# A helical minibinder against ribosomal protein uL23

Our target, the bacterial large ribosomal subunit protein uL23: MDVYYVIKEPLITEKVTQGKAEVNKYYFSVDPQATKDDVKKAVEKIFKVNVTGVRTITVHGKARVNPRSRRPIPAQKWKKAIVTLKKGNKIELFEGV

Our starting design, an 85-residue minibinder: DVKALIERMKELLERVEEAEKSDEYDSEEFYFNALIKAYIIYKEAKDLKEKAKDDDDEDEKEELEAVYNEAKELIKYLKDKYLRQ

Modelled complex:
């Protein structure tokens, strides 16, 4: 899988808020078909960090109806990835920009 | 591919513009999310630009340069607004 399509967005409101400074864990929404290896490779390549562990959880969304367009919104499946970095590693977004 | 990258960049810009109008979001959390998305687009654009250097497709090169610069400027904008440095 293309590494740039694996990671969809960060999930900041859960663990990052509670233990951000003390835990080298980052939470992401990832492609539902992404494996643990896909997530590890993507994070390591994009952010230039060492990943020591990945856990994934498949989440099943509920089907809804878009109130504006009146179209059905199908249930969306997404995957939560919990990425553990090597101690001392942090995701830095400014390097090389 | 290049077209998908351009669409992702457009979607991100629209979300940033909409959020700034509404004032209803926790701006620090929103801009950190947007910053990560912009960075991923920037890195993909950078890699595709390097692959396309020997390519004869001038339209593709121009589109990649535009997305690269747009993502770079968005990263700077979000950094200046909402980071703790």
């Amino acid at each position: 899988m293309d590494v740039y399509y694996v990671i969809k967005e960060p999930l900041i409101t859960e663990k990052v808020t509670q233990g951000k400074a003390e835990v080298n864990k980052y939470y992401f929404s990832v492609d539902p078909q992404a494996t643990k290896d896909d997530v590890k490779k993507a994070v390591e390549k994009i952010f230039k960090v060492n990943v020591t562990g990945v856990r994934t959880i498949t989440v099943h969304g509920k089907a809804r109806v878009n109130p504006r367009s009146r179209r059905p919104i199908p249930a969306q499946k997404w995957k939560k990835a919990i990425v553990t970095l090597k101690k001392g590693n942090k995701i830095e977004l400014f390097e090389g920009v | 591919d290049v077209k998908a990258l351009i669409e992702r960049m457009k979607e991100l810009l629209e979300r940033v513009e909409e959020a700034e109008k509404s004032d209803e979001y926790d701006s620090e959390e929103f801009y950190f999310n947007a910053l990560i998305k912009a960075y991923i687009i920037y890195k993909e654009a950078k890699d595709l630009k390097e692959k396309a250097k020997d390519d004869d497709d001038e339209d593709e090169k121009e589109e990649l340069e535009a997305v690269y610069n747009e993502a770079k400027e968005l990263i700077k904008y979000l950094k200046d607004k909402y980071l703790r440095q």

The target site combined hydrophobic residues, including Pro10, Ile12, Phe47, Leu93, Phe94 and Val97, with polar ones such as Tyr4, Glu9 and Lys45. The binder laid helix 2 across it, while helix 1 met the target's N-terminus and helix 3 its C-terminal tail. Every structure and binding effect here was computed, not measured.

## Helix 2 and its flanks

Trial 1, p.Glu29Gln + p.Ile36Val + p.Tyr39Phe + p.Lys79Arg, was predicted to impair binding severely, leaving the starting design as our baseline, the running best. Binder Ile36 had rested on target Pro10 and Leu93, and binder Tyr39 on the patch around target Phe47. These swaps were conservative, yet the variant could not be placed reliably, so contacts offered no explanation.

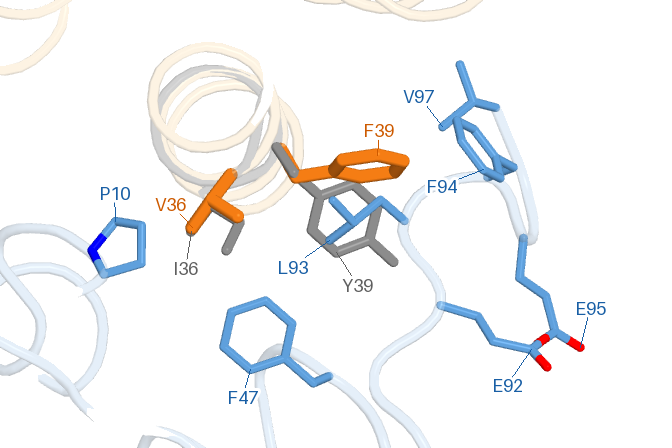
Swaps p.Tyr39Phe + p.Ile36Val overlaid on the baseline pose near target Pro10, Phe47 and Leu93, with old side chains gray, new ones orange and target residues blue. Dashes in these pictures mark polar contacts in a single prediction; the text follows the consensus of the predictions, so the two can differ.

Trial 2, p.Leu35Pro + p.Ile75Ala + p.Leu83Arg, left predicted binding about the same. The proline nearly lost target Leu93, and the alanine met target Phe94 instead of Val97. Other binder residues also gathered around that phenylalanine, perhaps compensating. Such ties were not carried forward.

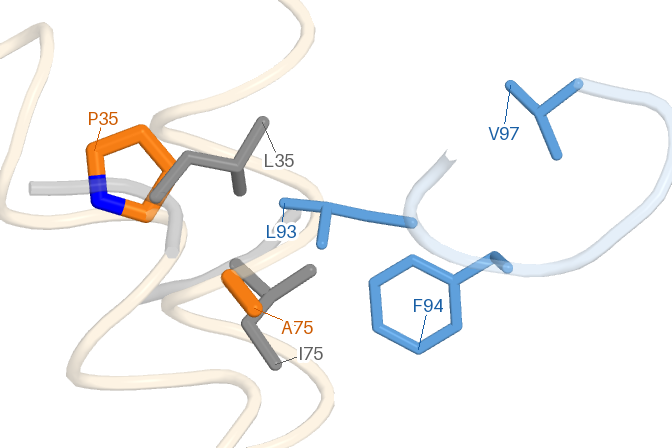
Swaps p.Ile75Ala + p.Leu35Pro beside target Leu93, Phe94 and Val97.

Trial 3, p.Ala4Met + p.Glu29Met, also made little predicted difference. Binder Met4 only grazed target Tyr5, and binder Met29 leaned on target Ile12, much as their predecessors had.

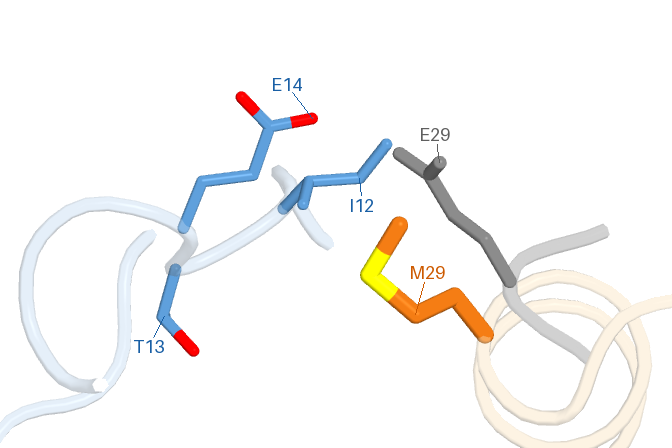
Swap p.Glu29Met near target Ile12 and Thr13.

In trial 4, p.Phe32Ile + p.Tyr39Arg + p.Lys43Arg + p.Asp47Glu was predicted to diminish binding sharply. Both replaced rings had touched target Leu93. Putting arginine's charge into hydrophobic surroundings was plausibly costly, but no trustworthy pose emerged to support that.

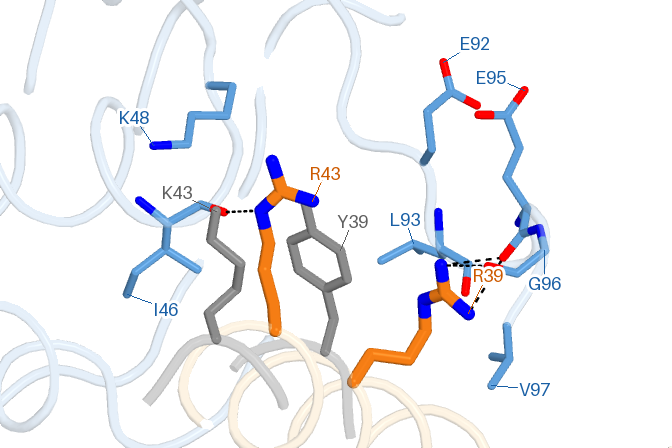
Swaps p.Tyr39Arg + p.Lys43Arg near target Ile46, Lys48 and Leu93.

Trial 5, p.Tyr42Arg + p.Arg84Asp, was predicted to impair binding greatly. Binder Tyr42 had covered target Val97 and hydrogen-bonded to the target's Gly96 backbone, whereas binder Arg84 had no stable partner. That made the lost ring the likelier cause, though the variant's placement was uncertain.

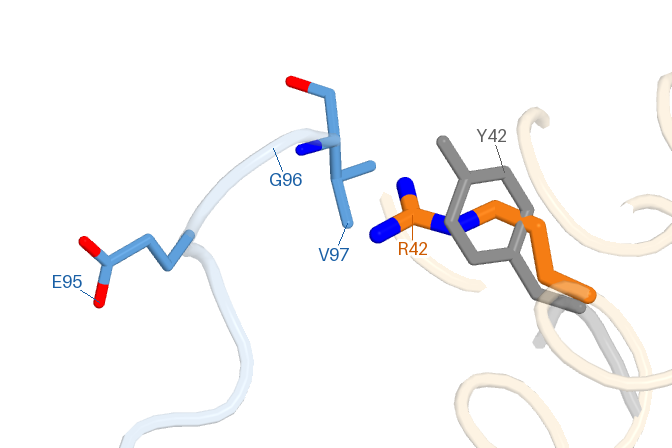
Swap p.Tyr42Arg overlaid on the baseline pose beside target Gly96 and Val97.

Trial 6, p.Arg15Lys + p.Glu29Gln + p.Phe32Trp + p.Asp47Glu, was predicted to diminish binding steeply. Tryptophan may have been too bulky against target Ile12 and Leu93, or glutamate too long for target Tyr4 and Lys45. Without a dependable pose, both remained guesses.

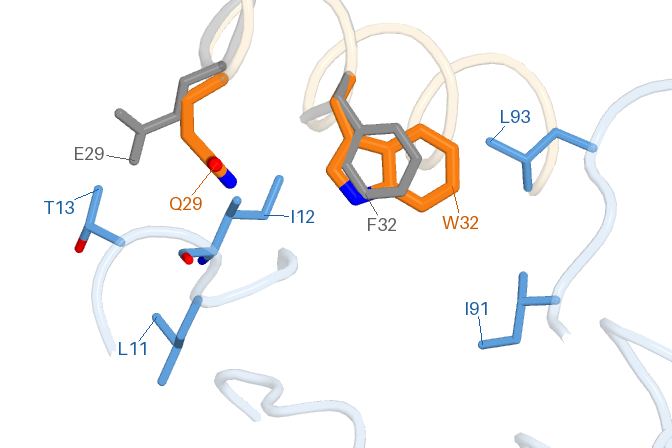
Swaps p.Phe32Trp + p.Glu29Gln overlaid on the baseline pose near target Ile12 and Leu93.

## The target's N-terminal edge

Trial 7, p.Glu44Trp + p.Asp47Trp, left predicted binding essentially level. Both tryptophans lay against target Tyr4, and a like-charge pairing with target Asp2 disappeared. But so did binder Asp47's hydrogen bond to target Tyr4 and salt bridge to target Lys45, so gains and losses may have cancelled.

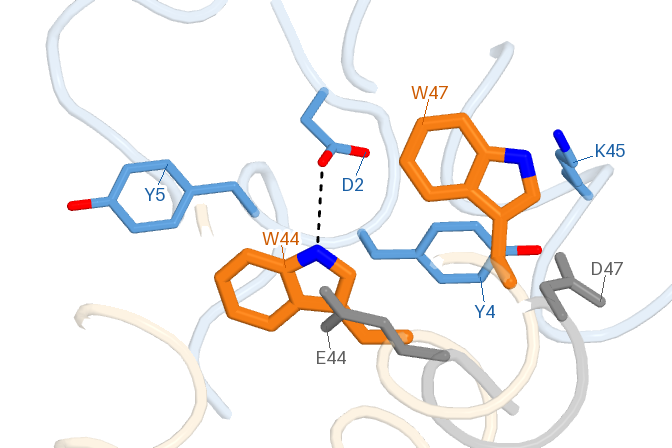
Swaps p.Asp47Trp + p.Glu44Trp near target Asp2, Tyr4 and Lys45.

Trial 8, p.Glu24Tyr + p.Glu44Gln + p.Leu83Glu, was predicted to improve binding and became the baseline. Glutamine removed the negative charge near target Asp2, stayed against target Tyr4 and hydrogen-bonded to target Tyr5. The other new residues made no lasting target contact, so glutamine was the likeliest contributor, though never tested alone.

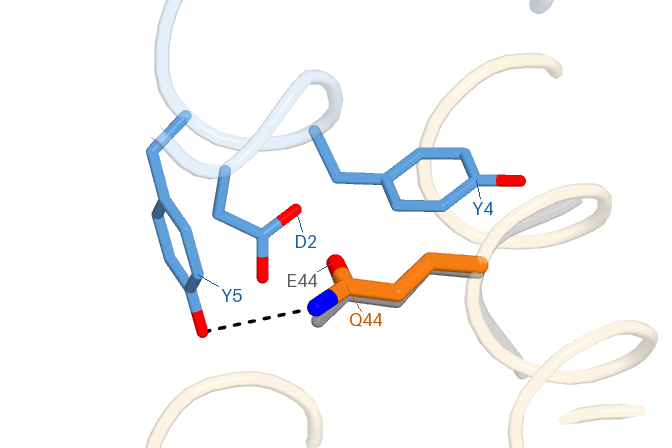
Swap p.Glu44Gln beside target Asp2, Tyr4 and Tyr5.

## Around target Pro10 and the tail

Trial 9, p.Phe32Tyr + p.Lys79Arg, was predicted to boost binding, and both swaps were kept. Tyrosine held on to target Pro10 and Leu93 while adding Ile12. Arginine, with its longer reach and extra donors, spread along target Leu93 to Glu95 and hydrogen-bonded to the Phe94 backbone. Either swap could have helped.

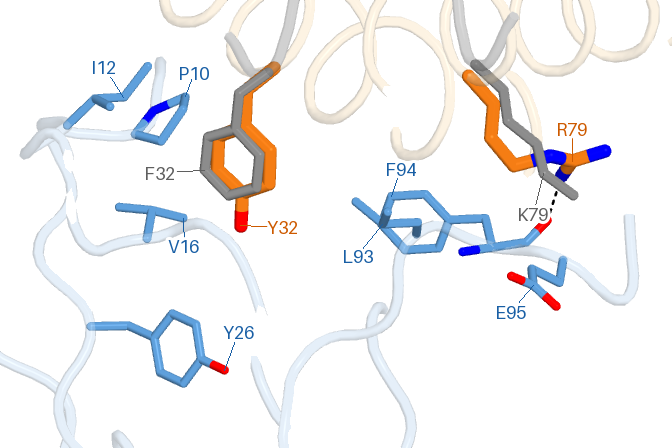
Swaps p.Phe32Tyr + p.Lys79Arg near target Pro10, Ile12 and Phe94.

In trial 10, p.Glu18Ala + p.Ile36Val + p.Tyr39Leu + p.Arg79Ala was predicted to impair binding. Leucine lost the tyrosine's contacts with target Ile46, Phe94 and Val97, and binder Ala79 gave up the hydrogen bond to the target backbone. The smaller side chains probably left this hydrophobic surface less well covered.

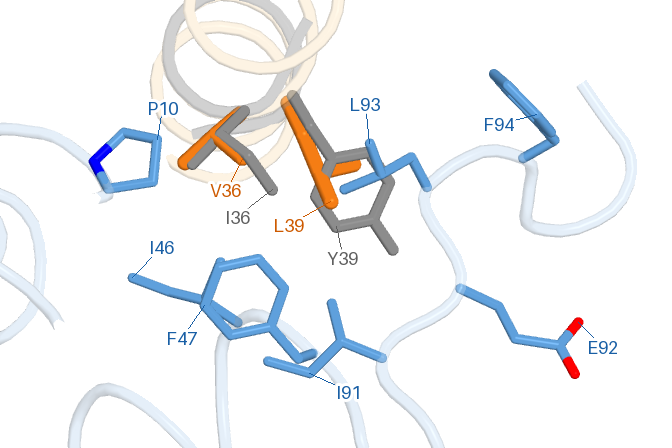
Swaps p.Tyr39Leu + p.Ile36Val near target Pro10, Ile46 and Phe47.

Trial 11, p.Arg8Tyr + p.Tyr32Phe + p.Asp47Glu + p.Lys76Glu, was predicted to diminish binding drastically. Binder Arg8 had hydrogen-bonded to the backbone of target Tyr4, and binder Asp47 had paired with target Lys45. Disturbing both may have loosened that edge, but the new pose was too uncertain to tell.

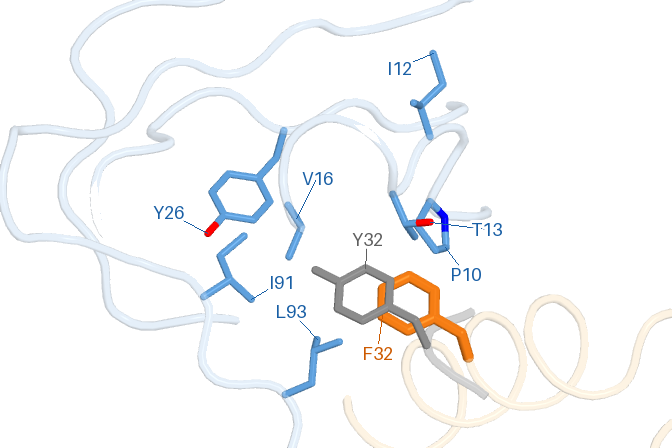
Swap p.Tyr32Phe near target Pro10, Ile12 and Leu93.

Trial 12, p.Lys37Met + p.Tyr82Gln, was predicted to impair binding heavily. Methionine still touched target Glu9 but could not form lysine's salt bridge, and glutamine lost the tyrosine's contact with target Leu93. Binder Arg15 picked up a bridge to the same glutamate, apparently without making up the loss.

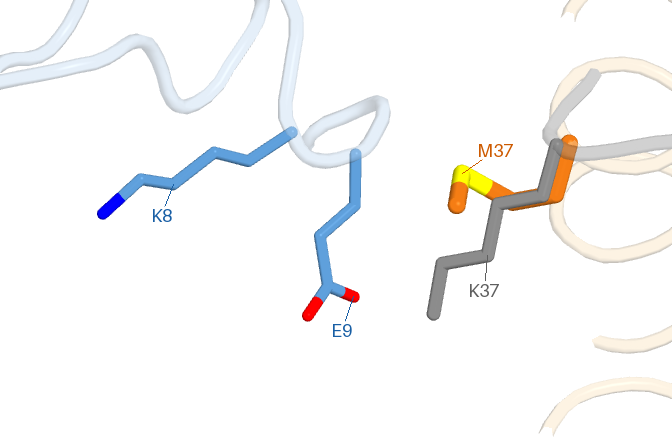
Swap p.Lys37Met beside target Lys8 and Glu9.

With trial 13, p.Leu35Ile + p.Ile36Phe, predicted binding hardly moved, and the baseline stood. Isoleucine kept leucine's partners, while the new ring reached additional target residues, including Ile7 and Phe28. Binder Asn33 lost a hydrogen bond to target Glu9, and binder Ile40 left target Ile7, possibly offsetting the gain.

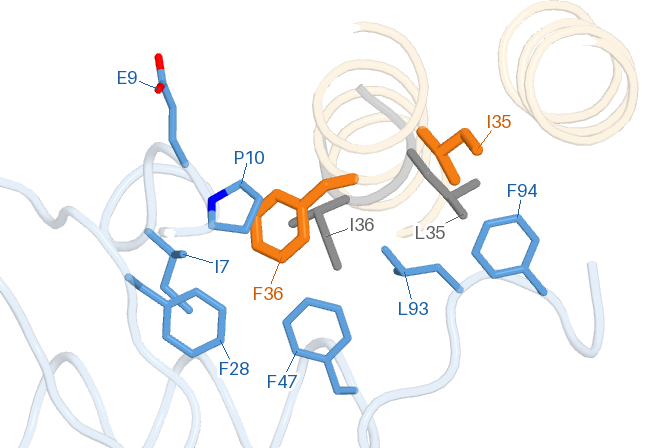
Swaps p.Ile36Phe + p.Leu35Ile near target Ile7, Phe28 and Leu93.

## The central patch and its polar rim

Trial 14, p.Glu29Met + p.Tyr42Phe + p.Lys43Met + p.Asp80Arg, was predicted to improve binding, and all four swaps entered the baseline. Binder Met43 removed a positive charge near target Lys48, and binder Phe42 kept a ring on target Val97. Binder Glu28, Met29 and Tyr32 all gained contact with target Thr13. Relieving repulsion plausibly helped, though its share was not isolated.

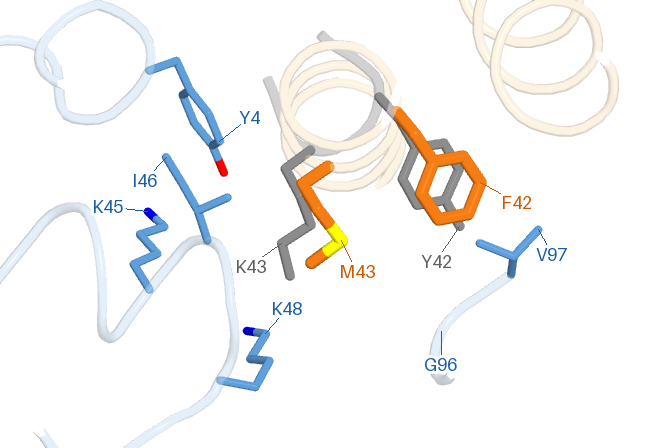
Swaps p.Lys43Met + p.Tyr42Phe near target Tyr4, Lys48 and Val97.

Trial 15, p.Asp1Ser + p.Ile36Phe, was predicted to boost binding and was carried forward. Binder position 1 had no persistent contact before or after. Phenylalanine retained target Pro10, Phe47 and Leu93 and added Ile7, Glu9 and Phe28, probably filling the patch better. Since the same swap featured in trial 13's tie, its value seemed to depend on its neighbors.

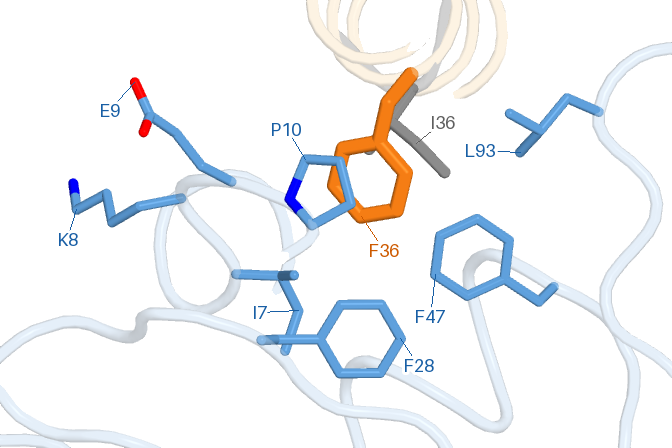
Swap p.Ile36Phe among target Ile7, Pro10, Phe28 and Phe47.

Trial 16, p.Asn33Ser + p.Asp55Gly, was predicted to leave binding much as it was and was set aside. Serine hydrogen-bonded to target Glu9 and touched target Pro10, while binder Phe36 slipped off that glutamate, perhaps an even trade. The glycine sat in a loop without a regular target partner.

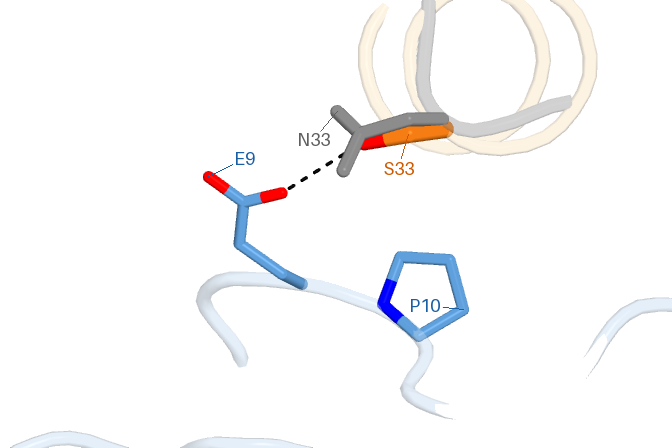
Swap p.Asn33Ser beside target Glu9 and Pro10.

In trial 17, p.Leu5Lys + p.Tyr32Glu + p.Lys76Glu was predicted to diminish binding severely. The tyrosine had spanned target Pro10, Ile12, Thr13, Glu14 and Leu93, of which glutamate kept only Ile12. Binder Arg8 and Glu28 also lost hydrogen bonds. These losses apparently outweighed the new lysine's salt bridge to target Asp2.

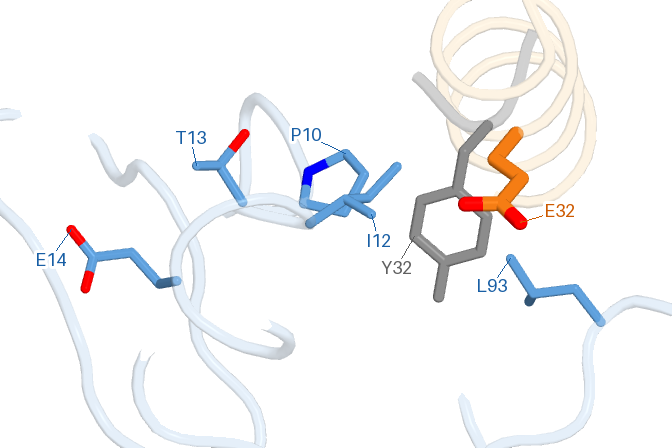
Swap p.Tyr32Glu near target Pro10, Ile12 and Glu14.

Trial 18, p.Asn33Ala + p.Leu35Lys + p.Met43Val, was predicted to impair binding. Valine settled against target Tyr4 and Ile46, and alanine traded target Glu9 for Pro10. However, lysine brought a charge beside hydrophobic target Leu93, and binder Glu28 let go of target Thr13 and Lys15. Either could have contributed to the decline.

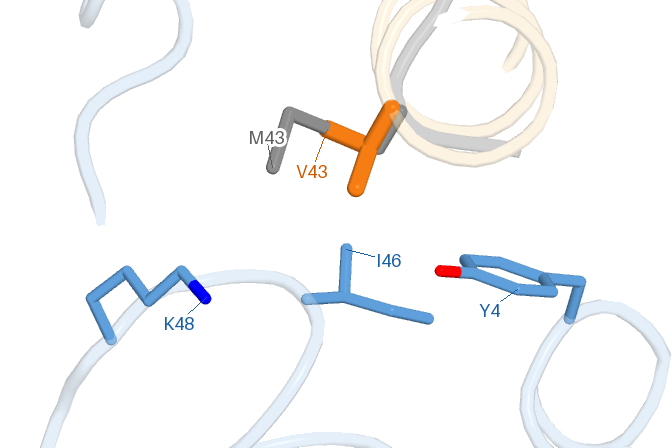
Swap p.Met43Val near target Tyr4, Ile46 and Lys48.

## The whole interface

Our best design came from trial 15 and was predicted to bind far better than the start. It carried the swaps of trials 8, 9, 14 and 15: SVKALIERMKELLERVEEAEKSDYYDSEMFYYNALFKAYIIFMQAKDLKEKAKDDDDEDEKEELEAVYNEAKELIKYLRRKYERQ

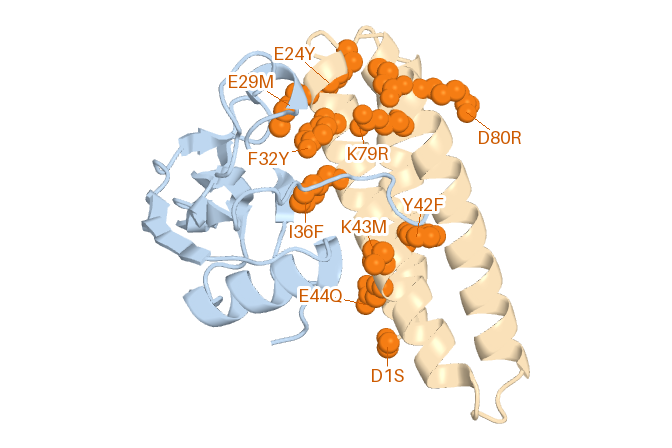
The final complex, with the target pale blue, the binder pale orange and side chains that differ from the start as orange spheres.

So what did this target want? The predictions favored an aromatic face on binder helix 2: Tyr32 along the target's Pro10 loop, Phe36 and Tyr39 on the central hydrophobic patch, and a ring at position 42 against the tail, supported by a nonpolar residue at 35.

Around that face, they favored complementary charges, with binder Lys37, Asp47 and Arg79 meeting target Glu9, Lys45 and Glu14, respectively. Binder Arg8, Glu28 and Tyr82 added hydrogen bonds, and uncharged side chains at binder positions 43 and 44 avoided like charges on the target.

Because swaps came in groups, the warnings remained inferences. The predictions disfavored designs that replaced the binder's rings at 32, 39 or 42 with charged or smaller aliphatic side chains, removed its Lys37 and Tyr82 together, or lengthened its Asp47 to glutamate.